Researcher: The target is a peptidase C39 domain-containing protein from Flavobacteriales. Where does the minibinder sit?

Modeller: On a surface where target helices meet strands and loops. Every structure and outcome here is a computational prediction, not a laboratory measurement.

Researcher: The target sequence is: MIAQERSMSCVAACVRQYCKDLGISNILSEKKIFEIVGIKNLDEGLDELELLRILEDIFKDKEVIASNYFRNVGANFSEIAKDISKEGSWLASIHPLNGQKHAVIVDKIIENKVYIRDPWPIEGIGKGNGVEAIVNLDDFVYSWVKAGANKYKVK

The starting binder, of 63 residues, is: GIPPKGTVERVEYLKARAKELLKEDNSDKASIYFYALHKSLKNYFGYSDEEADEVIKEIKKEN

Backbone model:
């Protein structure tokens, strides 16, 4: 997992890794990704619209799929996340209970285990790679819904 | 680009983009813009959940 280079660059790092997963050889820098949406202050996070616009700019010749499920009345968000994951890896915005908004790649969900790649390096910014982690489904869904239950994928 | 947060220009941009996407039969992407619109109305213009939901409902009804 490509590590985020800045405290607020988790979205950019997820996009860089996702491009690499899709076989793109010339991976944009975090600064170039921020520039797509006109952001000059790299200490600010990227929001749900900015992520969508970044993907649309990078992947002009592909289908960019994005959905928000927050206002789906009566939704079973655990089943929605499982259904999304059956179609391969996707980008998720999350909001951990005691943390700031964050971005991860979800690779698969098996029973109550969510397999993620997290751009936050365990040893700290500038030290090593991001991580592969397994989180509890209920904990993941809580943080995902708190961030608006956004899905991003490129086909 | 995208208009600044907390501006009327951003609210109008979000409405317009959502309407375009609904006309293109792309309700999935429209939902990202509706989520951003709901947040803008509540966080910057003092709307309740119900008031913001009604704005979104009227746009969906017309498109």
């Amino acid at each position: 997992m490509i590590a985020q280079e800045r405290s607020m660059s988790c979205v950019a790092a997820c996009v860089r890794q996702y491009c690499k997963d899709l076989g793109i050889s010339n991976i944009l820098s975090e600064k170039k990704i921020f520039e797509i949406v006109g952001i000059k202050n790299l200490d600010e996070g990227l929001d749900e619209l900015e992520l969508l616009r970044i993907l649309e700019d990078i992947f002009k010749d592909k289908e960019v799929i994005a959905s928000n499920y927050f206002r789906n009345v009566g939704a079973n968000f655990s089943e929605i996340a499982k259904d999304i994951s059956k179609e391969g890896s996707w980008l998720a915005s999350i909001h951990p209970l005691n943390g700031q908004k964050h971005a991860v790649i979800v690779d698969k969900i098996i029973e109550n285990k969510v397999y993620i790649r997290d751009p936050w390096p365990i040893e700290g910014i500038g030290k090593g790679n991001g991580v592969e982690a397994i989180v509890n489904l209920d904990d993941f869904v809580y943080s995902w819904v708190k961030a608006g239950a956004n899905k991003y994928k490129v086909k | 680009g995208i208009p600044p947060k907390g501006t009327v220009e951003r609210v109008e941009y979000l409405k317009a983009r959502a309407k375009e996407l609904l006309k293109e039969d792309n309700s999935d992407k429209a939902s990202i813009y509706f989520y951003a619109l709901h947040k803008s109305l509540k966080n910057y213009f003092g709307y309740s959940d119900e008031e913001a939901d009604e704005v979104i409902k009227e746009i969906k009804k017309e498109n």

The first candidate has alanine in place of Ile32 and histidine in place of Tyr35, both in binder helix 2. Ile32 nestles among target residues including Leu52, Ala66 and Tyr152, while Tyr35 lies against target Phe70 and hydrogen-bonds to the Ala147 backbone. Is the pair tolerated without loss of predicted affinity?

Modeller: No, predicted affinity falls sharply. Alanine only grazes the target, and histidine trades the backbone bond for bonds to target Asn68 and Asn150. Lost packing probably matters, though either mutation could be responsible. The starting design remains the parent, which changes only when a candidate beats it.

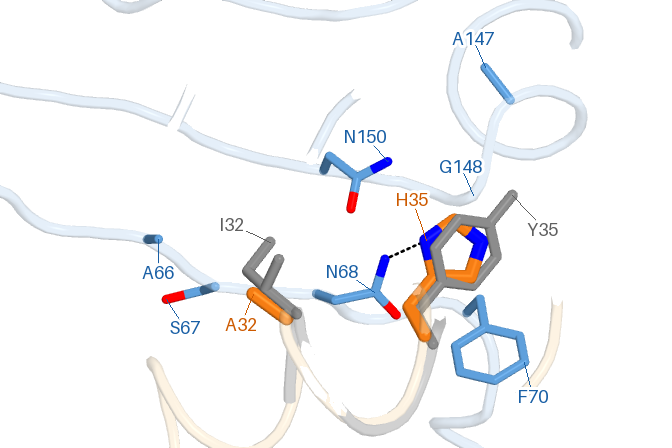
Alanine in place of Ile32 and histidine in place of Tyr35 near target Ala66, Asn68 and Phe70, with old side chains gray, new ones orange and target residues blue. Throughout, dashed lines are the polar contacts of just the one model drawn; the text counts only contacts that most of the models share.

Researcher: Leu14, in binder helix 1, rests on target Leu49. With phenylalanine in its place, does the modelled binder hold on more tightly?

Modeller: Seemingly not; its predicted grip loosens greatly. The ring still meets Leu49, but binder Lys5 loses its salt bridge to target Asp47. Extra bulk may shift this end of the binder.

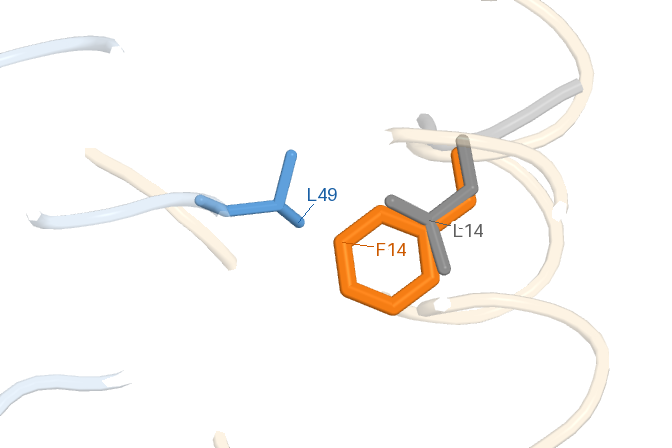
Phenylalanine in place of Leu14, beside target Leu49.

Researcher: Binder Arg10, also in helix 1, forms a salt bridge with target Asp47. Is methionine there, with aspartate in place of Leu14, bad news for predicted binding?

Modeller: Yes, it is. Asp14 pairs with target Arg53, but Arg10's bridge and Leu14's packing go, as does binder Tyr13's hydrogen bond to Arg53. The new pairing apparently cannot repay those losses.

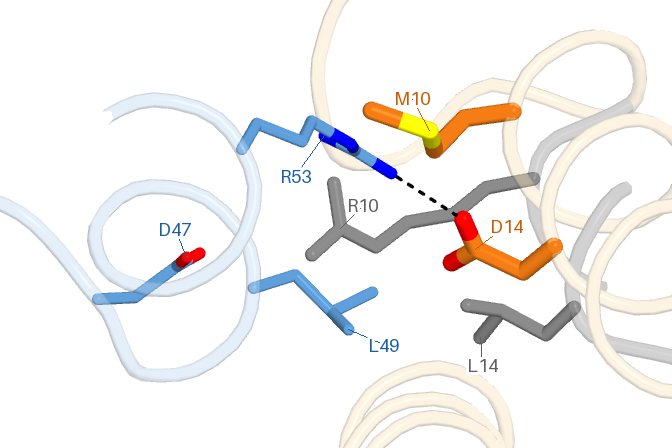
Methionine in place of Arg10 and aspartate in place of Leu14, near target Asp47, Leu49 and Arg53.

Researcher: Does valine in place of Leu14, at that Leu49 contact, tend to improve or spoil predicted binding?

Modeller: It tends to improve it, and this candidate becomes the parent. Valine only brushes target Leu49, and binder Asp28 loses its bond to target Ser67. A smaller residue may fit more easily, but the contacts do not explain the gain.

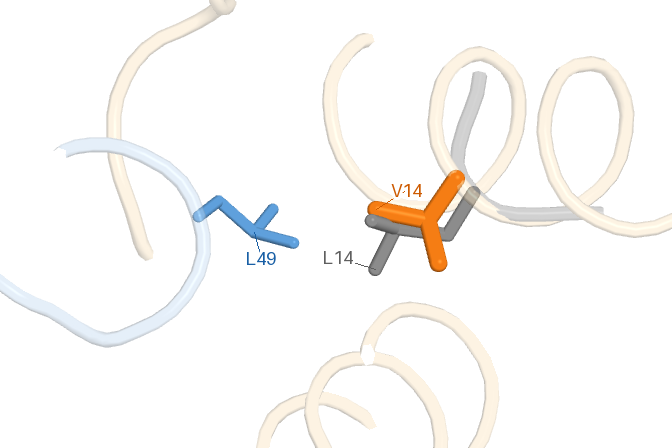
Valine in place of Leu14, beside target Leu49.

Researcher: Does glutamine in place of Ile32, in the pocket by target Ala66 and Tyr152, make the modelled binder stick better?

Modeller: No, predicted binding is much worse. Glutamine hydrogen-bonds to target Asn150, Tyr152 and the Ser67 backbone, while binder Lys39 loses its bridge to target Glu48. Burying an amide means stripping away water, a cost these bonds may not cover.

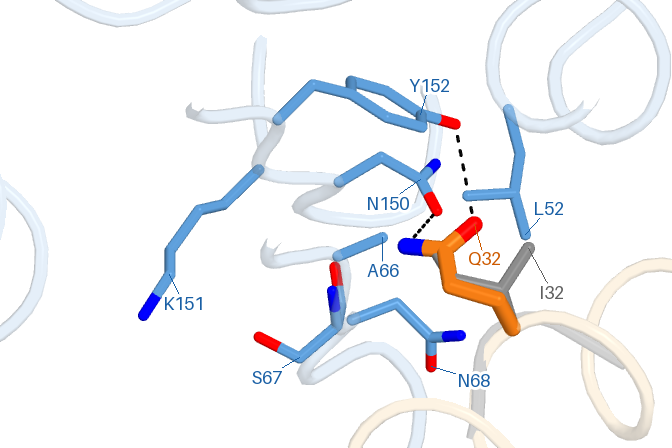
Glutamine in place of Ile32, among target Ser67, Asn150 and Tyr152.

Researcher: Ala36, in binder helix 2, touches target Glu48 and Leu49. Is tyrosine tolerated in its place?

Modeller: Yes, with predicted affinity about unchanged, so the parent stays. The ring lies against target Asp47 and Leu49, suggesting there is room here but little to gain.

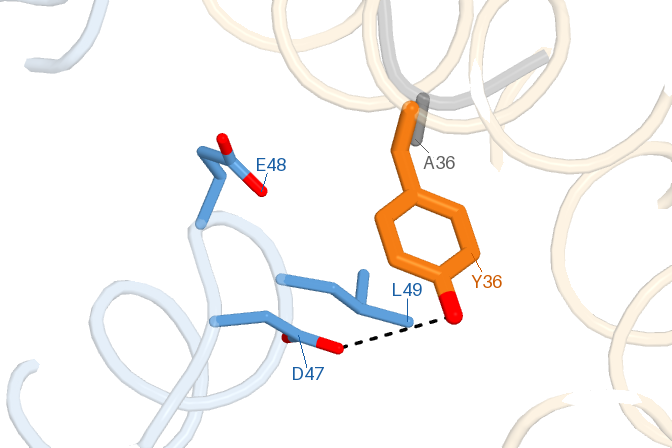
Tyrosine in place of Ala36, near target Asp47, Glu48 and Leu49.

Researcher: Binder Ser31 bonds to the backbone of target Asn68, a residue Tyr35 also touches. With tryptophan in place of Ser31 and arginine in place of Tyr35, is the predicted hold tighter?

Modeller: Seemingly not; it is far looser. Tryptophan reaches target Phe70 and Arg71, and arginine keeps the Ala147 bond but leaves Glu48. Losing either serine's compact fit or tyrosine's ring could be the cause.

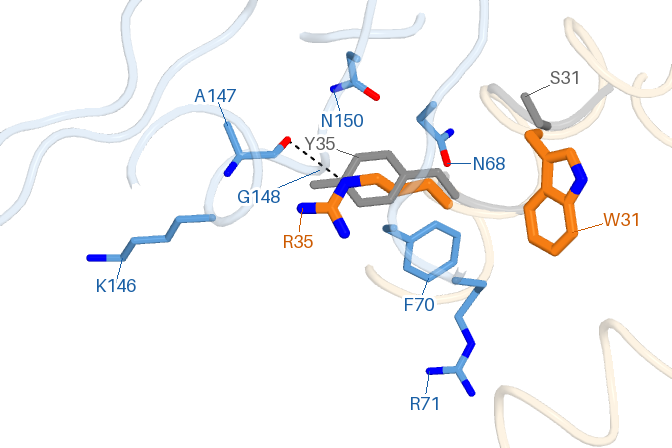
Tryptophan in place of Ser31 and arginine in place of Tyr35, near target Asn68, Phe70 and Arg71.

Researcher: Binder Tyr33 covers target Leu49 and Leu52. Is tryptophan in its place bad news?

Modeller: Yes, very bad news for predicted binding. Tryptophan touches both leucines, but binder Ile32 loses contact with Leu52. The larger ring may disturb the fit, though the contacts hardly explain so large a drop.

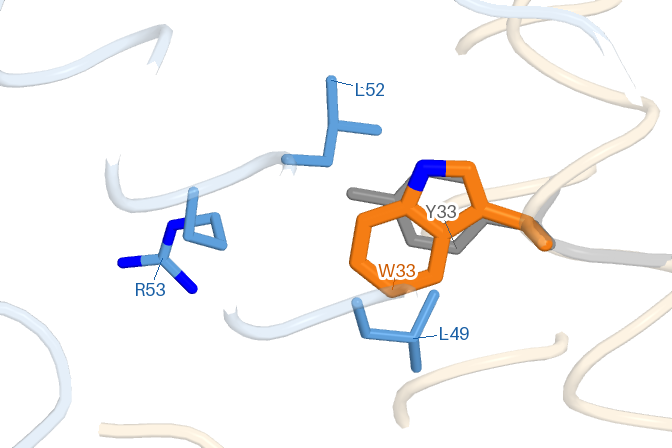
Tryptophan in place of Tyr33, near target Leu49, Leu52 and Arg53.

Researcher: Does methionine in place of the pocket-filling Ile32 improve or spoil predicted binding?

Modeller: It seems to do neither. Methionine keeps all the pocket contacts except target Glu48, probably because it is similarly sized, nonpolar and flexible. The parent keeps isoleucine.

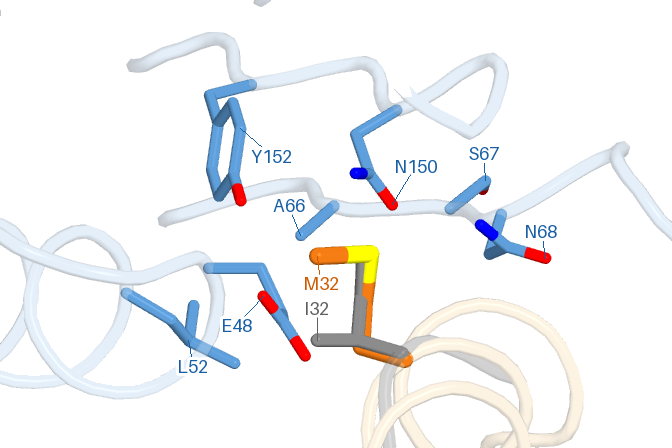
Methionine in place of Ile32, among target Leu52, Ala66 and Tyr152.

Researcher: Asp28, in binder helix 2, skims target Ala66, Ser67 and Asn68, while Arg10 pairs with target Asp47. Do tryptophan in place of Asp28 and valine in place of Arg10 make the modelled binder stick better?

Modeller: No, predicted binding is far worse. The binder cannot be placed reliably, so there are no new contacts to interpret.

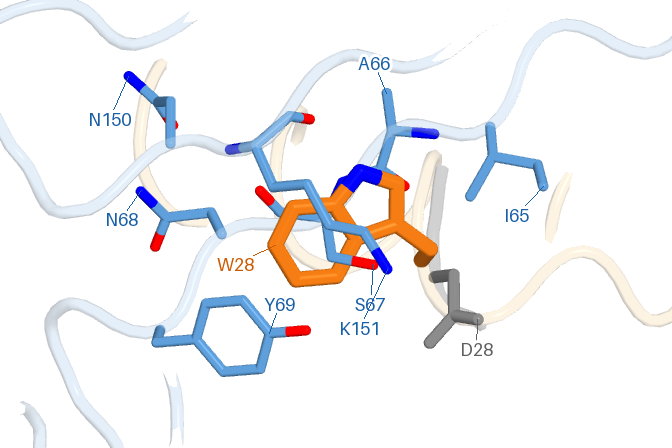
Tryptophan in place of Asp28, with the candidate laid onto the parent's pose near target Ala66, Ser67 and Asn68.

Researcher: Binder Lys29 forms a salt bridge with target Glu56 and hydrogen-bonds to the backbone at Val64 and Ala66. Is leucine tolerated in its place?

Modeller: No, predicted affinity drops. Leucine leans on target Leu52, and those polar links disappear. They probably help fasten helix 2 to the target strand.

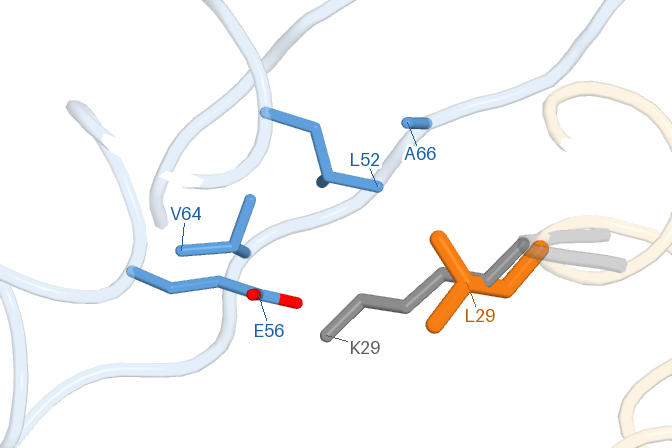
Leucine in place of Lys29, near target Leu52, Glu56 and Val64.

Researcher: With glutamate in place of Asp28, which only skims that strand, does the modelled binder hold more tightly?

Modeller: Seemingly not; its predicted grip stays similar, and aspartate is kept. Glutamate hydrogen-bonds to target Ser67, but competition from water may leave that bond worth little.

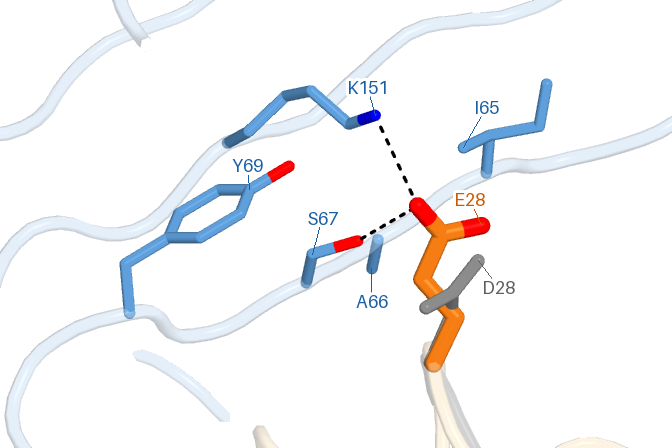
Glutamate in place of Asp28, near target Ala66, Ser67 and Tyr69.

Researcher: Is serine in place of the lightly touching Asp28, with tyrosine in place of Ile32 in the pocket, bad news?

Modeller: Yes, predicted binding suffers badly. Serine grazes target Ser67, and tyrosine makes extensive contacts, bonding to target Tyr152 and the Glu48 backbone. Yet binder Lys29 loses its backbone bond to target Ala66, so the ring may wedge the helix away, although its effect is not isolated.

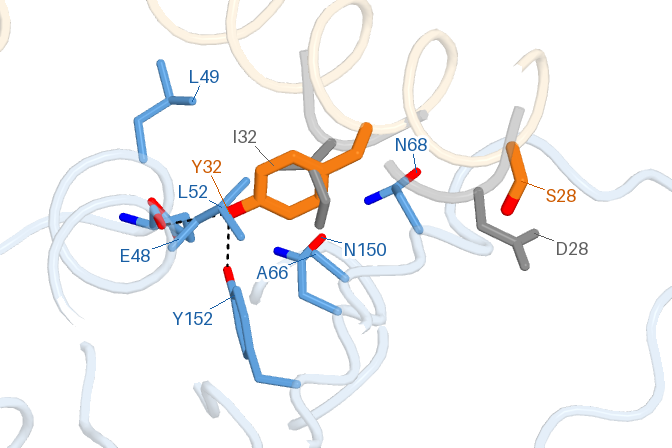
Serine in place of Asp28 and tyrosine in place of Ile32, with target Glu48, Ala66 and Tyr152.

Researcher: His38, in binder helix 2, makes only glancing contact with target Arg71. Does glycine in its place improve or spoil predicted binding?

Modeller: It tends to improve it, giving a new parent. Glycine scarcely meets Arg71 either, but binder Ile56 now rests against that arginine. Removing the ring may allow a closer fit, despite bringing binder Lys42 near the same positive charge.

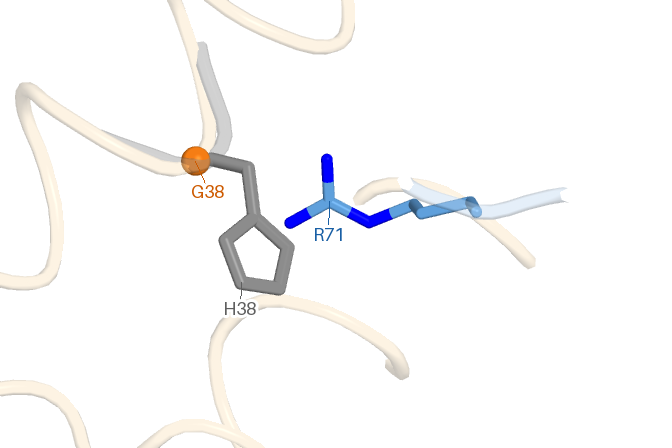
Glycine in place of His38, beside target Arg71.

Researcher: Does tryptophan alone in place of Asp28, with its faint strand contacts, make the modelled binder stick better?

Modeller: No, predicted binding is much weaker. Tryptophan merely brushes target Ala66 through Tyr69, and binder Ile32 loses target Glu48 and Leu52. The bulky ring seems to find nowhere to settle.

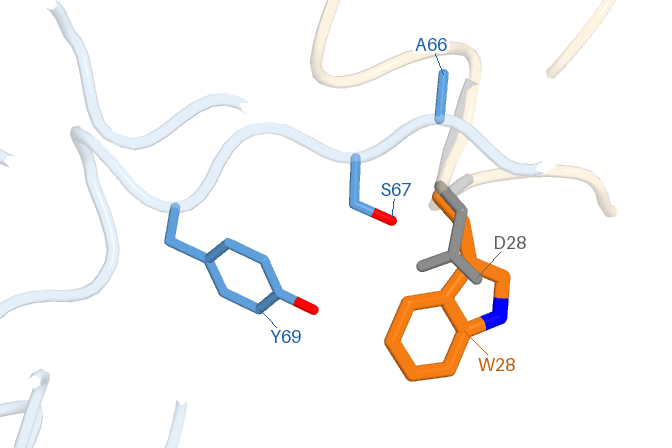
Tryptophan in place of Asp28, near target Ala66, Ser67 and Tyr69.

Researcher: Is histidine alone tolerated in place of Tyr35, which touches target Glu48 and bonds to the Ala147 backbone?

Modeller: No, predicted affinity falls. Histidine still meets target Asn68, Phe70 and Gly148, but loses both interactions you mention, probably because it lacks tyrosine's reach.

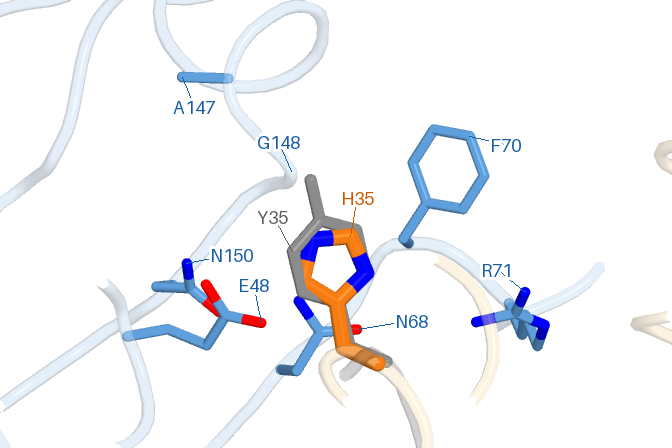
Histidine in place of Tyr35, near target Glu48, Phe70 and Ala147.

Researcher: Ile2, in the binder's opening loop, touches target Leu49, Glu50 and Arg53, and binder Val14 grazes Leu49. Is phenylalanine in place of Ile2, with threonine in place of Val14, bad news?

Modeller: No, it is good news for predicted binding, and both join the parent. Phenylalanine also reaches target Val37, threonine settles on Leu49, and binder Lys5 and Arg10 gain bridges to target Glu50. Broader packing and charge pairing may both help, but neither mutation can be credited alone.

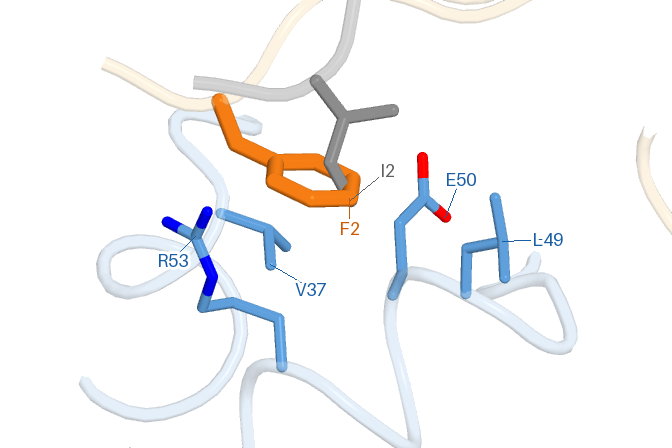
Phenylalanine in place of Ile2, near target Val37, Leu49, Glu50 and Arg53.

Researcher: In this parent, Asp28 still only skims the target strand. Does glutamate in its place improve or spoil predicted binding?

Modeller: Again it seems to do neither, so aspartate stays. Glutamate touches and bonds to target Ser67, apparently for little benefit.

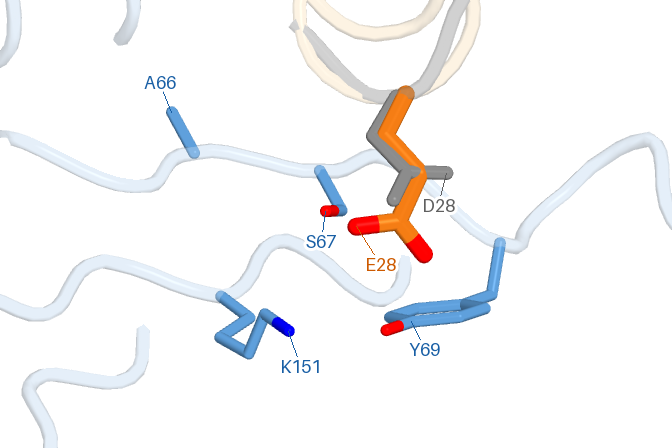
Glutamate in place of Asp28, near target Ser67, Tyr69 and Lys151.

Researcher: Binder Phe2 spans target Val37, Leu49, Glu50 and Arg53, and Ile32 sits against target Ala66 and Tyr152. Do leucine in place of Phe2 and lysine in place of Ile32 make the modelled binder stick better?

Modeller: No, predicted binding is far worse. Leucine loses Val37 and Arg53, while lysine bonds to target Asn150, Tyr152 and the Ser67 backbone, as glutamine does. Burying a charge is probably costly, though both mutations may contribute.

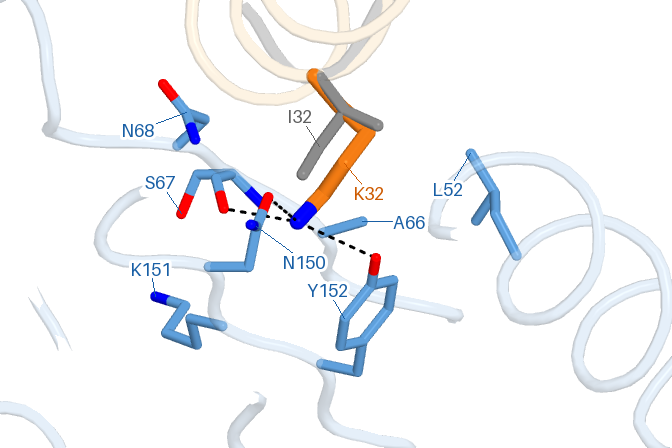
Lysine in place of Ile32, among target Ser67, Asn150 and Tyr152.

Researcher: Which design is best overall?

Modeller: The one with phenylalanine in place of Ile2, threonine in place of Leu14 and glycine in place of His38, predicted to bind far better than the start. Its sequence is: GFPPKGTVERVEYTKARAKELLKEDNSDKASIYFYALGKSLKNYFGYSDEEADEVIKEIKKEN

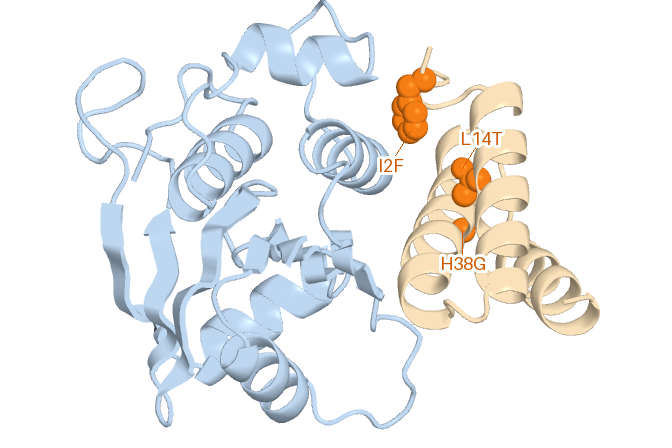
The final complex, with the target pale blue, the binder pale orange and side chains that differ from the start as orange spheres.

Researcher: What does this target want from a binder?

Modeller: The predictions favor an interface built on binder helix 2. Position 32 suits a medium-sized nonpolar side chain, isoleucine or methionine. Around it, Tyr35 reaches the target's Ala147 backbone, Tyr33 covers target Leu49 and Leu52, Ser31 bonds to target Asn68, and Lys29 links to target Glu56 and the neighboring strand.

Elsewhere on the binder, they favor a compact residue at 14, with threonine doing well alongside Phe2, and glycine at 38. The best design also keeps Lys5 and Arg10 facing the target's acidic Asp47 and Glu50. Position 36 accepts alanine or tyrosine, and 28 either acidic residue.

They argue against phenylalanine at 14, tryptophan at 28 or 33, leucine at 29, histidine at 35, and polar side chains at 32, even ones that add hydrogen bonds.